# Reading a nanobody interface on a Hymenobacter carrier domain

The surface this nanobody covered was a short helix near the target's N-terminus, the long loop after it, and an arginine from a later helix. The target, a carrier domain-containing protein from Hymenobacter, offered a mix of greasy side chains, polar groups and exposed backbone there.

Target sequence: MLPIQQQVYSYLPIRSTFTTKLASSSRFSEDLGMDQTDFFELVIRLENLYHVRIPDIELEQVRTADQLISCLNDQVVGQRWGCSLLMA

Starting nanobody: QVQLVESGGGLVQAGGSLRLSCAASGSSFTILVIGWYRQAPGKQRDFLAVINIHGDIDYADSVKGRFTISRDNAKNTAYLQMNSLKVEDTAVYYCAALVWSDGVGFYWGQGTQVTVSS

Here is the predicted structure of the unmutated complex.
């Protein structure tokens, strides 16, 4: 399985014409031309792949692939530490 | 760091077929997504087809059923099989790829001319 960083990029819908600028800091809507449906389909696929759920309030702040990768990493780490840490 | 080179363009009669190739070169890279686009003189560059490393494929409606994208990961090459060509398909054809090496990068080829005569 690809690392989380590569997985996020591997599912980007590049149906629209992208600029030659770097995709890592590019904004999904403004720079990559993704609409809201494209964004939610990307998120749902990643959530299902990793068996996590990103809270809607955090998703509202996500504009770039780097931000989405950070949210996914936090959810995967939090899931591993969740119930065990909270039993104290 | 990564170069994309298209080949296989040329002159073809309407109703004919062409197969385009897009070969990627460089050191230590993975093609995550690769696609084909075209641009006719005075027009915008149009999306045609895309395939990702997982094998998911999408086509523009204008070419669906006539064009087929494929990739050969061992050769780092993508292909566009174009059948039932029309004069309207005349354009410069470009490949573009989202590539992982030491980070993500997006690259365009130089383009290959396809001319369809009636």
């Amino acid at each position: 399985m690809l690392p989380i960083q590569q997985q996020v990029y591997s599912y980007l819908p590049i149906r629209s014409t992208f600029t030659t600028k770097l995709a890592s800091s590019s904004r999904f809507s403004e720079d990559l031309g993704m609409d809201q449906t494209d964004f939610f389909e990307l998120v749902i696929r990643l959530e299902n792949l990793y068996h996590v759920r990103i809270p809607d309030i955090e998703l509202e702040q996500v504009r770039t692939a780097d931000q989405l990768i950070s949210c996914l990493n936090d959810q995967v780490v939090g899931q591993r530490w969740g119930c065990s840490l909270l039993m104290a | 760091q990564v170069q994309l080179v298209e080949s296989g363009g040329g002159l073809v009669q309407a109703g004919g077929s062409l197969r385009l190739s897009c070969a990627a070169s460089g050191s230590s890279f993975t093609i995550l997504v690769i696609g084909w686009y075209r641009q006719a003189p005075g027009k915008q560059r149009d999306f045609l087809a895309v395939i990702n490393i997982h094998g998911d494929i999408d086509y523009a409606d204008s070419v669906k059923g006539r064009f087929t994208i494929s990739r050969d990961n061992a050769k780092n090459t993508a292909y566009l099989q174009m059948n039932s060509l029309k004069v309207e398909d005349t354009a410069v054809y470009y490949c573009a790829a989202l590539v992982w090496s030491d980070g993500v990068g997006f690259y365009w080829g130089q383009g290959t001319q396809v001319t369809v005569s009636s």

All structures and binding outcomes here were computed, and none has been measured. Numbering runs sequentially along each chain, with no antibody scheme. Edited residues always belong to the binder, and the residues they touch belong to the target. Each trial was built on the baseline, the best design up to that point, and its edits were dropped unless they improved on it.

## Trial 1: L32->F + N52->H + I53->V + D58->Y

In CDR1, L32 rested on the target's Q6, Y9 and S10. In CDR2, N52 hydrogen-bonded to the S10 backbone, I53 touched L2, and D58 formed a salt bridge with R15. Together these edits worsened predicted binding sharply. No reliable pose emerged, so it is only an inference that the bulkier rings crowded the helix.

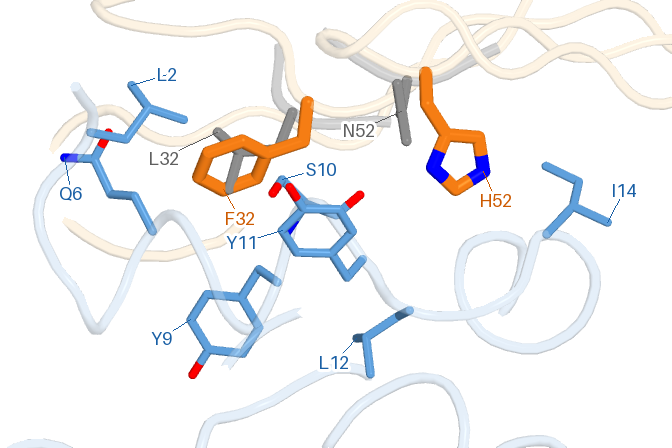
L32->F and N52->H near target Q6, Y9 and S10, with old side chains gray, new ones orange and target residues blue. Each close-up shows one of several predicted models, with close polar atoms joined by dashes; the text follows the consensus of the predictions, so the two can differ.

## Trial 2: N52->Y + D56->S + L98->P + F106->D

N52 held the S10 backbone and D56 paired with R45, while in CDR3, L98 touched Y9 and F106 touched F18. Predicted affinity showed a steep decline from the baseline. The model could not place the binder with confidence. Proline restricts the backbone and aspartate suits an aromatic neighbor poorly, so there were several suspects.

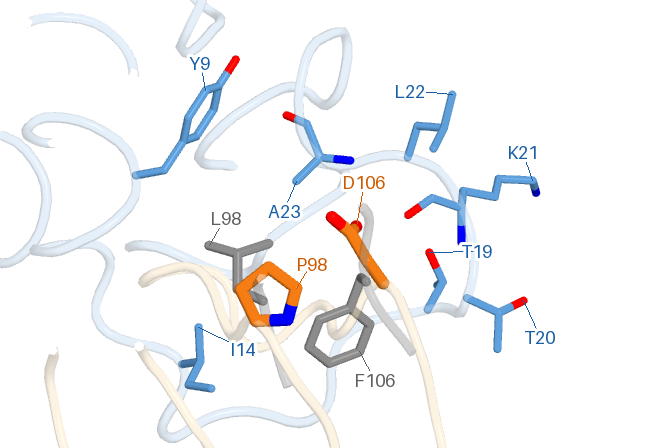
L98->P and F106->D laid onto the earlier pose, near target Y9, I14, T20 and L22.

## Trial 3: L98->I + V99->I + V104->A + G105->F

Within CDR3, L98 lay against Y9, and V104 against Y9 and A23. Neither V99 nor G105 made lasting contact. Against the baseline, this variant was predicted to be stronger, and it became the new baseline.

I98 now reached L12 and I14, A104 kept Y9, and F105 grazed K21 and L22. I99 stayed off the target. A better hydrophobic fit along the target's loop probably helped, though no edit can claim it alone.

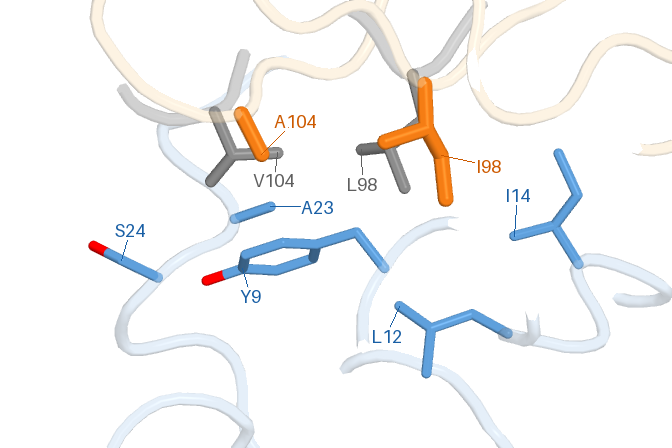
L98->I and V104->A beside target Y9, L12, I14 and A23.

## Trial 4: I98->L + F106->A

I98 sat against L12 and I14, and F106 against F18 and the target's own L32. With these edits, the target was expected to find the binder a much looser partner. L98 turned to Y9 and L22, and A106 kept only F18. Shrinking a ring to a methyl group probably left hydrophobic surface uncovered, and the leucine may have added to the loss.

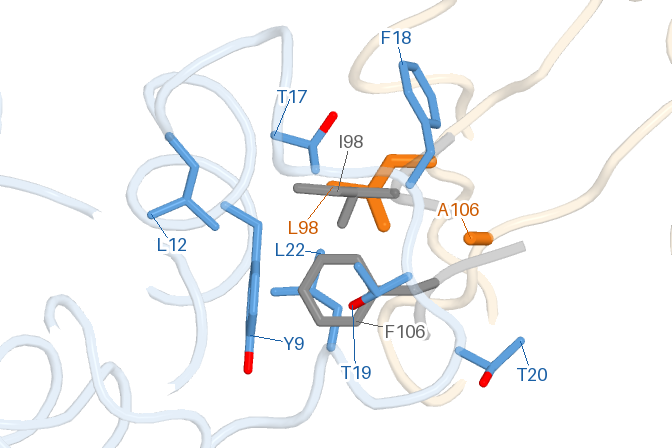
F106->A and I98->L with target Y9, L12, F18 and L22.

## Trial 5: V33->Y + D58->S + A104->M

V33 in CDR1 touched S10 and I14, D58 had been the partner of R15 in the starting design, and A104 touched Y9. The predicted effect on binding was an improvement, and all three edits were carried forward.

Y33 hydrogen-bonded to the backbone of Y9, S10 and L12, M104 spread over Y9, L22 and A23, and S58 merely brushed I14 and R15. The pose shifted, taking binder L32 off the helix and bringing framework F47 onto target F18 and T19. The new contacts may have outweighed the lost ones.

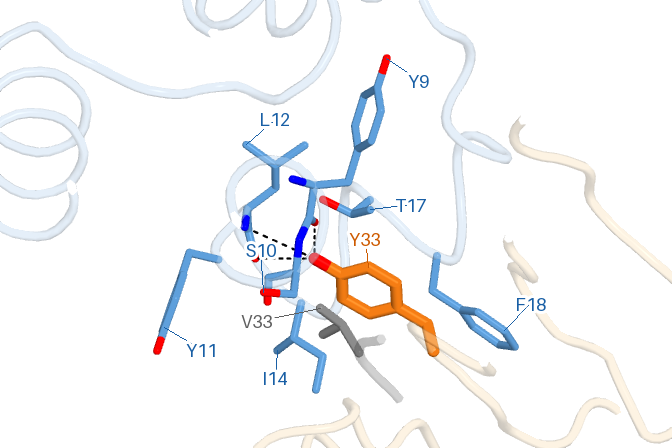
V33->Y among target Y9, S10, L12 and I14.

## Trial 6: Y33->V + M104->A

Y33 was bonded to the backbone of Y9, S10 and L12, and M104 covered Y9, L22 and A23. Reverting both improved predicted binding, making this the baseline.

The pose shifted again. V33 returned to S10 and I14, and A104 made a backbone-to-backbone hydrogen bond with L22. Binder L32 regained Y9 and S10, and framework Y37 bonded to the I14 backbone. This design differed from that of trial 3 only by D58->S, which isolates that edit as a predicted gain. Perhaps giving up the R15 salt bridge let the binder settle better.

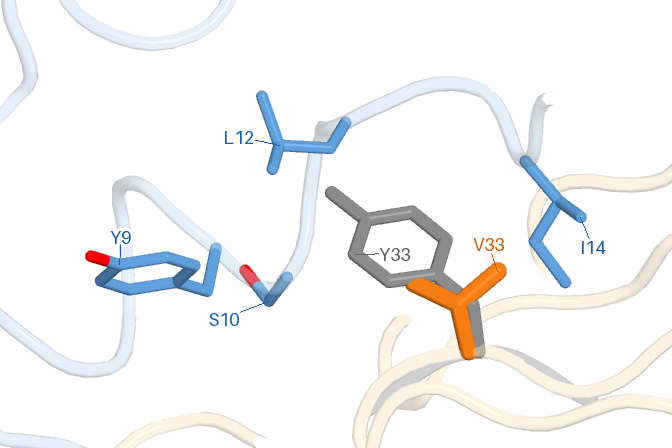
Y33->V near target S10 and I14, with the old binder laid onto the new pose.

## Trial 7: T30->S + I53->D + Y107->D

T30 in CDR1 skimmed Q6, I53 touched L2, and Y107 in CDR3 leaned on T20. Computed affinity fell far below the baseline. The binder took a different pose, with S30 and D53 off the target and D107 just reaching F18 and T19. Charged groups probably made poor replacements for the two packing side chains.

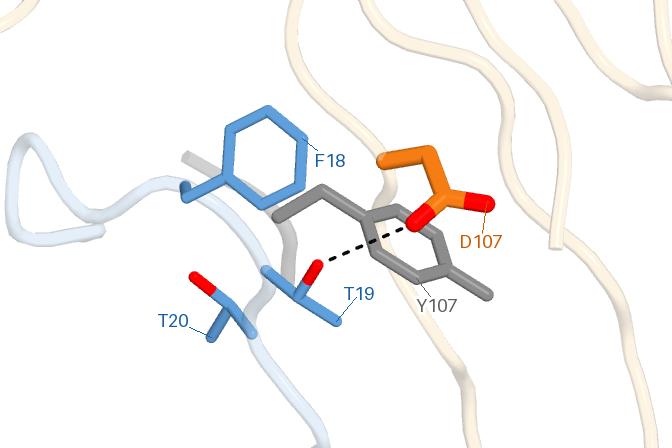
Y107->D beside target F18, T19 and T20.

## Trial 8: I53->F + F105->L

I53 met L2, and F105 lay along T20 and K21. Next to the baseline, the pair was modelled as much weaker. F53 still touched L2, but L105 had no lasting contact. That points toward the lost ring at 105, although a poor fit at 53 cannot be excluded.

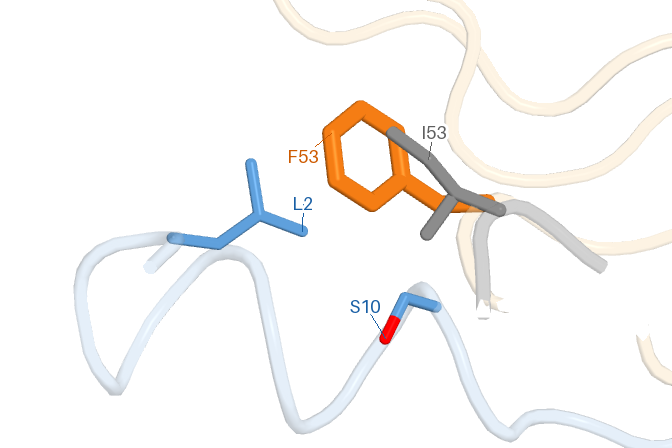
I53->F with target L2 and S10.

## Trial 9: I34->V + I98->L + F105->G + F106->D

I34 in CDR1 grazed I14, and I98 nestled among L12, I14, F18 and L22. F105 covered T20 and K21, while F106 touched I14, F18 and L22 and paired backbones with T20. The edits were predicted to give the target a far looser partner.

In a shifted pose, V34 and G105 lost contact and L98 left L12 and I14. D106 bonded to the L22 backbone but no longer covered I14 or F18, likely a poor trade on such a greasy patch.

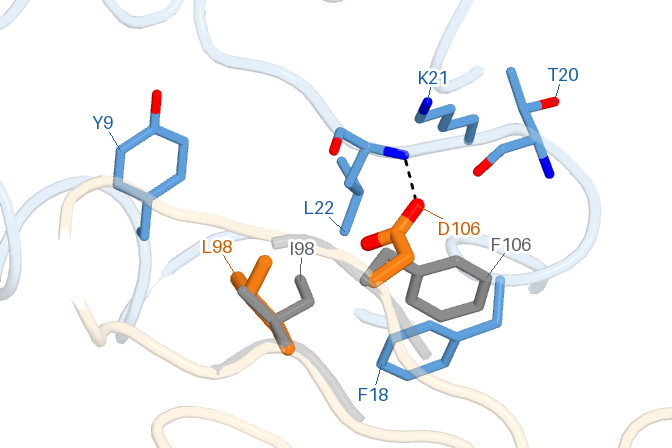
F106->D and I98->L near target Y9, F18 and L22, with the old binder laid onto the new pose.

## Trial 10: V33->F + W100->Q

V33 touched S10 and I14, and W100 in CDR3 spanned Q5, Q6 and Y9. The computed effect on binding was a large reduction. Q100 hydrogen-bonded to Q5 and touched Q6 but lost Y9. F33 reached Y9, I14 and T17, and the pose moved, separating binder Y37 from I14. Since a ring at 33 was tolerated in trial 5, the missing tryptophan is the likelier cause.

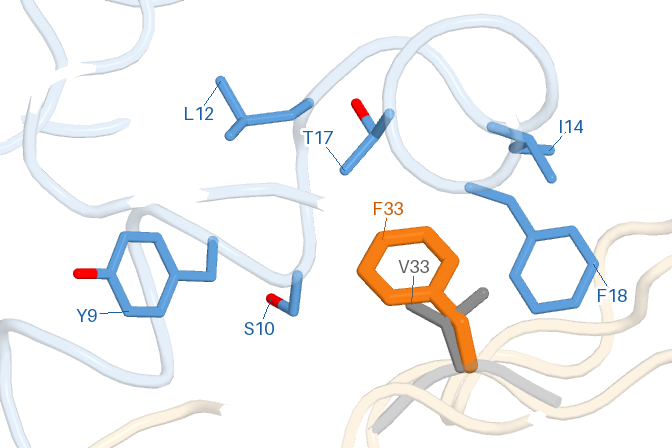
V33->F near target Y9, I14 and T17, with the old binder laid onto the new pose.

## Trial 11: I34->V + I98->L + A104->V + F105->G

I34 brushed I14, and I98 touched L12, I14, F18 and L22. A104 met Y9 and bonded to the L22 backbone, and F105 covered T20 and K21. Predicted binding worsened greatly.

V34 and G105 made no lasting contact, and L98 touched only Y9 and L22. The backbone bonds from position 104 to L22 and from binder F106 to T20 both vanished, suggesting that CDR3 had loosened from the target's loop.

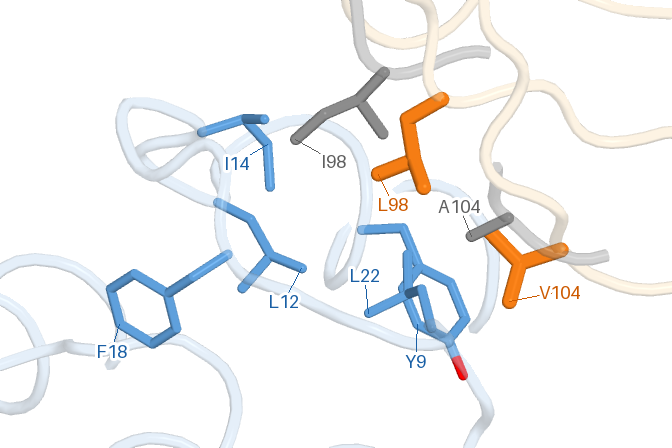
I98->L and A104->V with target Y9, L12, I14, F18 and L22.

## Trial 12: L32->I + W100->I

Both old residues lay on the helix, L32 against Q6, Y9 and S10 and W100 against Q5, Q6 and Y9. Predicted affinity declined steeply, and no dependable pose was found. Isoleucine may be too small to replace the tryptophan's broad face, but there were no contacts to check this against.

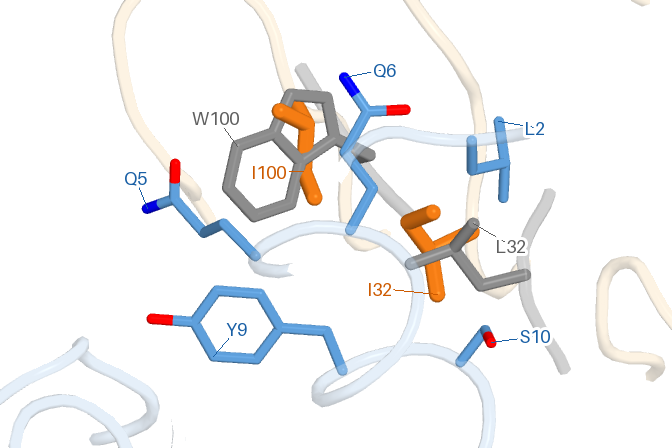
L32->I and W100->I near target Q5, Q6, Y9 and S10.

## Trial 13: V50->D + W100->L + A104->I + F106->R

V50 in CDR2 skimmed I14, and W100 covered Q5, Q6 and Y9. A104 touched Y9 and bonded to L22, and F106 lay on I14, F18 and L22. This variant was computed to be far weaker than the baseline.

D50 bonded to the I14 backbone, R106 bonded to the I14 and S16 backbones, and I104 kept the L22 bond. However, L100 retained only Q6, and binder N52 and I53 let go of S10 and L2. The new polar contacts apparently could not repay those losses.

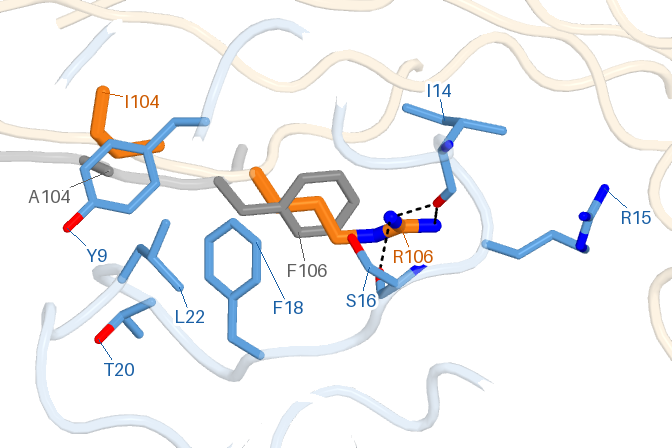
F106->R and A104->I near target Y9, I14, S16, F18 and L22.

## Trial 14: D56->S + F105->L + F106->I

D56 paired with R45, F105 covered T20 and K21, and F106 touched I14, F18 and L22. The model made this a much looser partner for the target. S56 only grazed Y11 and R45, L105 kept just K21, and I106 lost I14 and F18 while retaining the T20 backbone bond. Binder H54 also lost its bonds to S10 and Y11, so both CDR2 and CDR3 probably suffered.

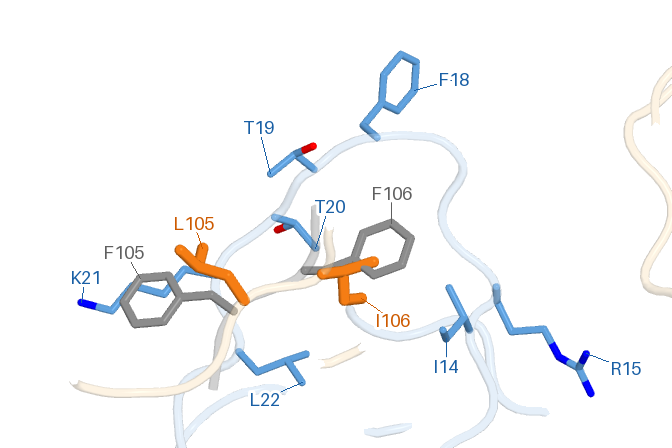
F106->I and F105->L along target F18, T20, K21 and L22.

## Trial 15: I53->V + F105->I + F106->D

I53 touched L2, while F105 and F106 together covered I14, F18, T20, K21 and L22. The effect on predicted binding was a severe reduction. The binder could not be placed reliably, plausibly because both rings were gone and a charge had been put in place of one.

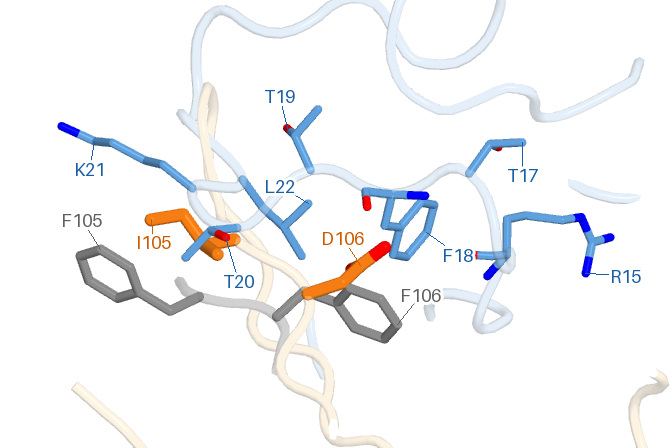
F106->D and F105->I laid onto the earlier pose, near target F18, T20, K21 and L22.

## Trial 16: L32->I + F106->M

L32 touched Q6, Y9 and S10, and F106 touched I14, F18 and L22 and bonded to T20. Modelled binding worsened by a wide margin. Both replacements kept all those partners, so the local contacts do not explain the result. Elsewhere, binder H54, D56 and I98 lost their links to Y11, R45 and F18, respectively, hinting at a subtle misfit.

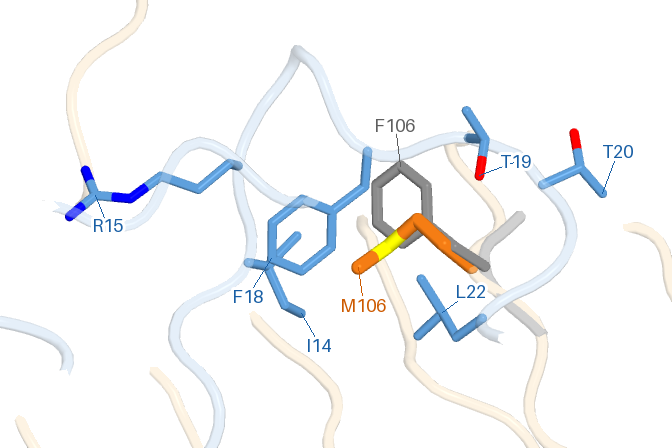
F106->M with target I14, F18, T20 and L22.

## Trial 17: V33->A + D56->S + G103->D + F106->L

V33 touched S10 and I14, D56 paired with R45, and F106 lay on I14, F18 and L22. G103 in CDR3 had no lasting partner. Expected affinity dropped far below the baseline.

D103 gained a salt bridge with K21, but A33 hardly reached the target, S56 offered R45 only a hydrogen bond, and L106 lost L22. Binder H54 released S10 and Y11. The added charge pair seemingly could not offset this scattered damage.

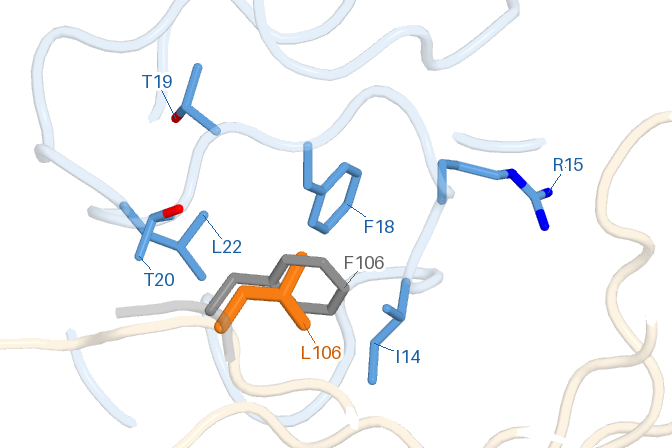
F106->L with target I14, F18, T20 and L22.

## Trial 18: D56->P + F105->W

D56 formed the R45 salt bridge, and F105 lay along T20 and K21. Against the baseline, the prediction was much weaker. W105 kept both partners, whereas P56 scarcely touched R45. The lost charge pair is a plausible cause, but binder I98 and F106 also slipped off F18, so the larger ring may have contributed.

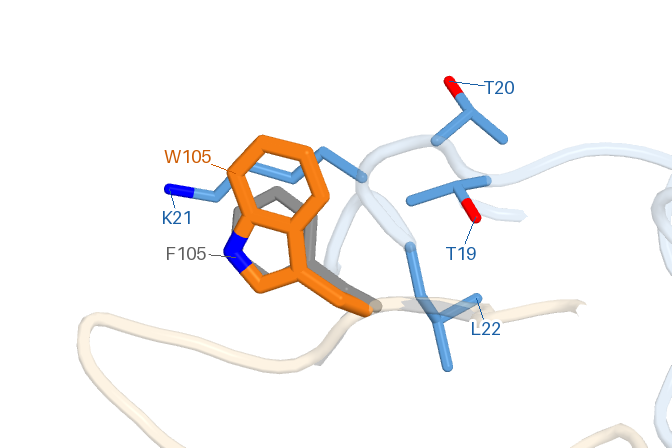
F105->W beside target T20 and K21.

## Trial 19: L32->Y + A96->S + A104->V

L32 rested on Q6, Y9 and S10, A96 in CDR3 brushed I14, and A104 touched Y9 and bonded to L22. These edits were expected to leave the target with a far looser partner. No trustworthy pose emerged. As in trial 1, a ring at 32 may have crowded the helix, though it was never tested alone.

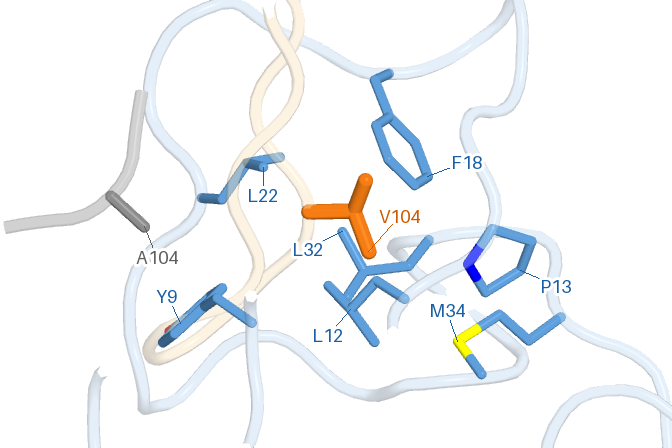
A104->V laid onto the earlier pose, near target Y9, F18 and L22.

## What this target wants

The best design came from trial 6 and carried D58->S + L98->I + V99->I + V104->A + G105->F. It was predicted to bind far better than the starting nanobody, with a confidently modelled interface.

Final sequence: QVQLVESGGGLVQAGGSLRLSCAASGSSFTILVIGWYRQAPGKQRDFLAVINIHGDISYADSVKGRFTISRDNAKNTAYLQMNSLKVEDTAVYYCAAIIWSDGAFFYWGQGTQVTVSS

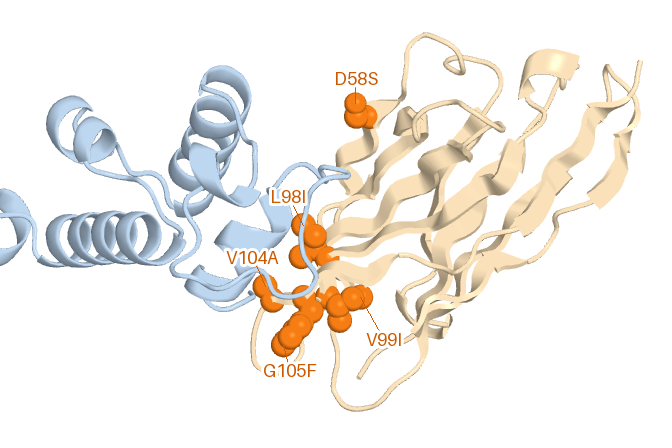
The final complex, with the target pale blue, the binder pale orange and side chains that differ from the start as orange spheres.

Along the target's loop, the predictions favor close hydrophobic cover. Binder I98 sits among L12, I14, F18 and L22, F106 shares much of that patch, and F105 lies on T20 and K21. A small alanine at 104 fits beside Y9, and backbone hydrogen bonds from binder A104, F106 and Y37 hold L22, T20 and I14.

On the helix, they favor the broad ring of binder W100, flanked by aliphatic L32 and V33, with I53 on target L2. The polar work falls to binder N52 and H54, which bond to the helix, and to the negative charge of D56 opposite R45. At 58, serine is favored over aspartate despite the lost salt bridge.

The predictions argue against shrinking W100, replacing either CDR3 phenylalanine, putting charge on the hydrophobic patch, returning to leucine at 98, placing a ring at 32 or giving up D56. Each of those changes was tried only alongside others, so their individual costs remain inferences.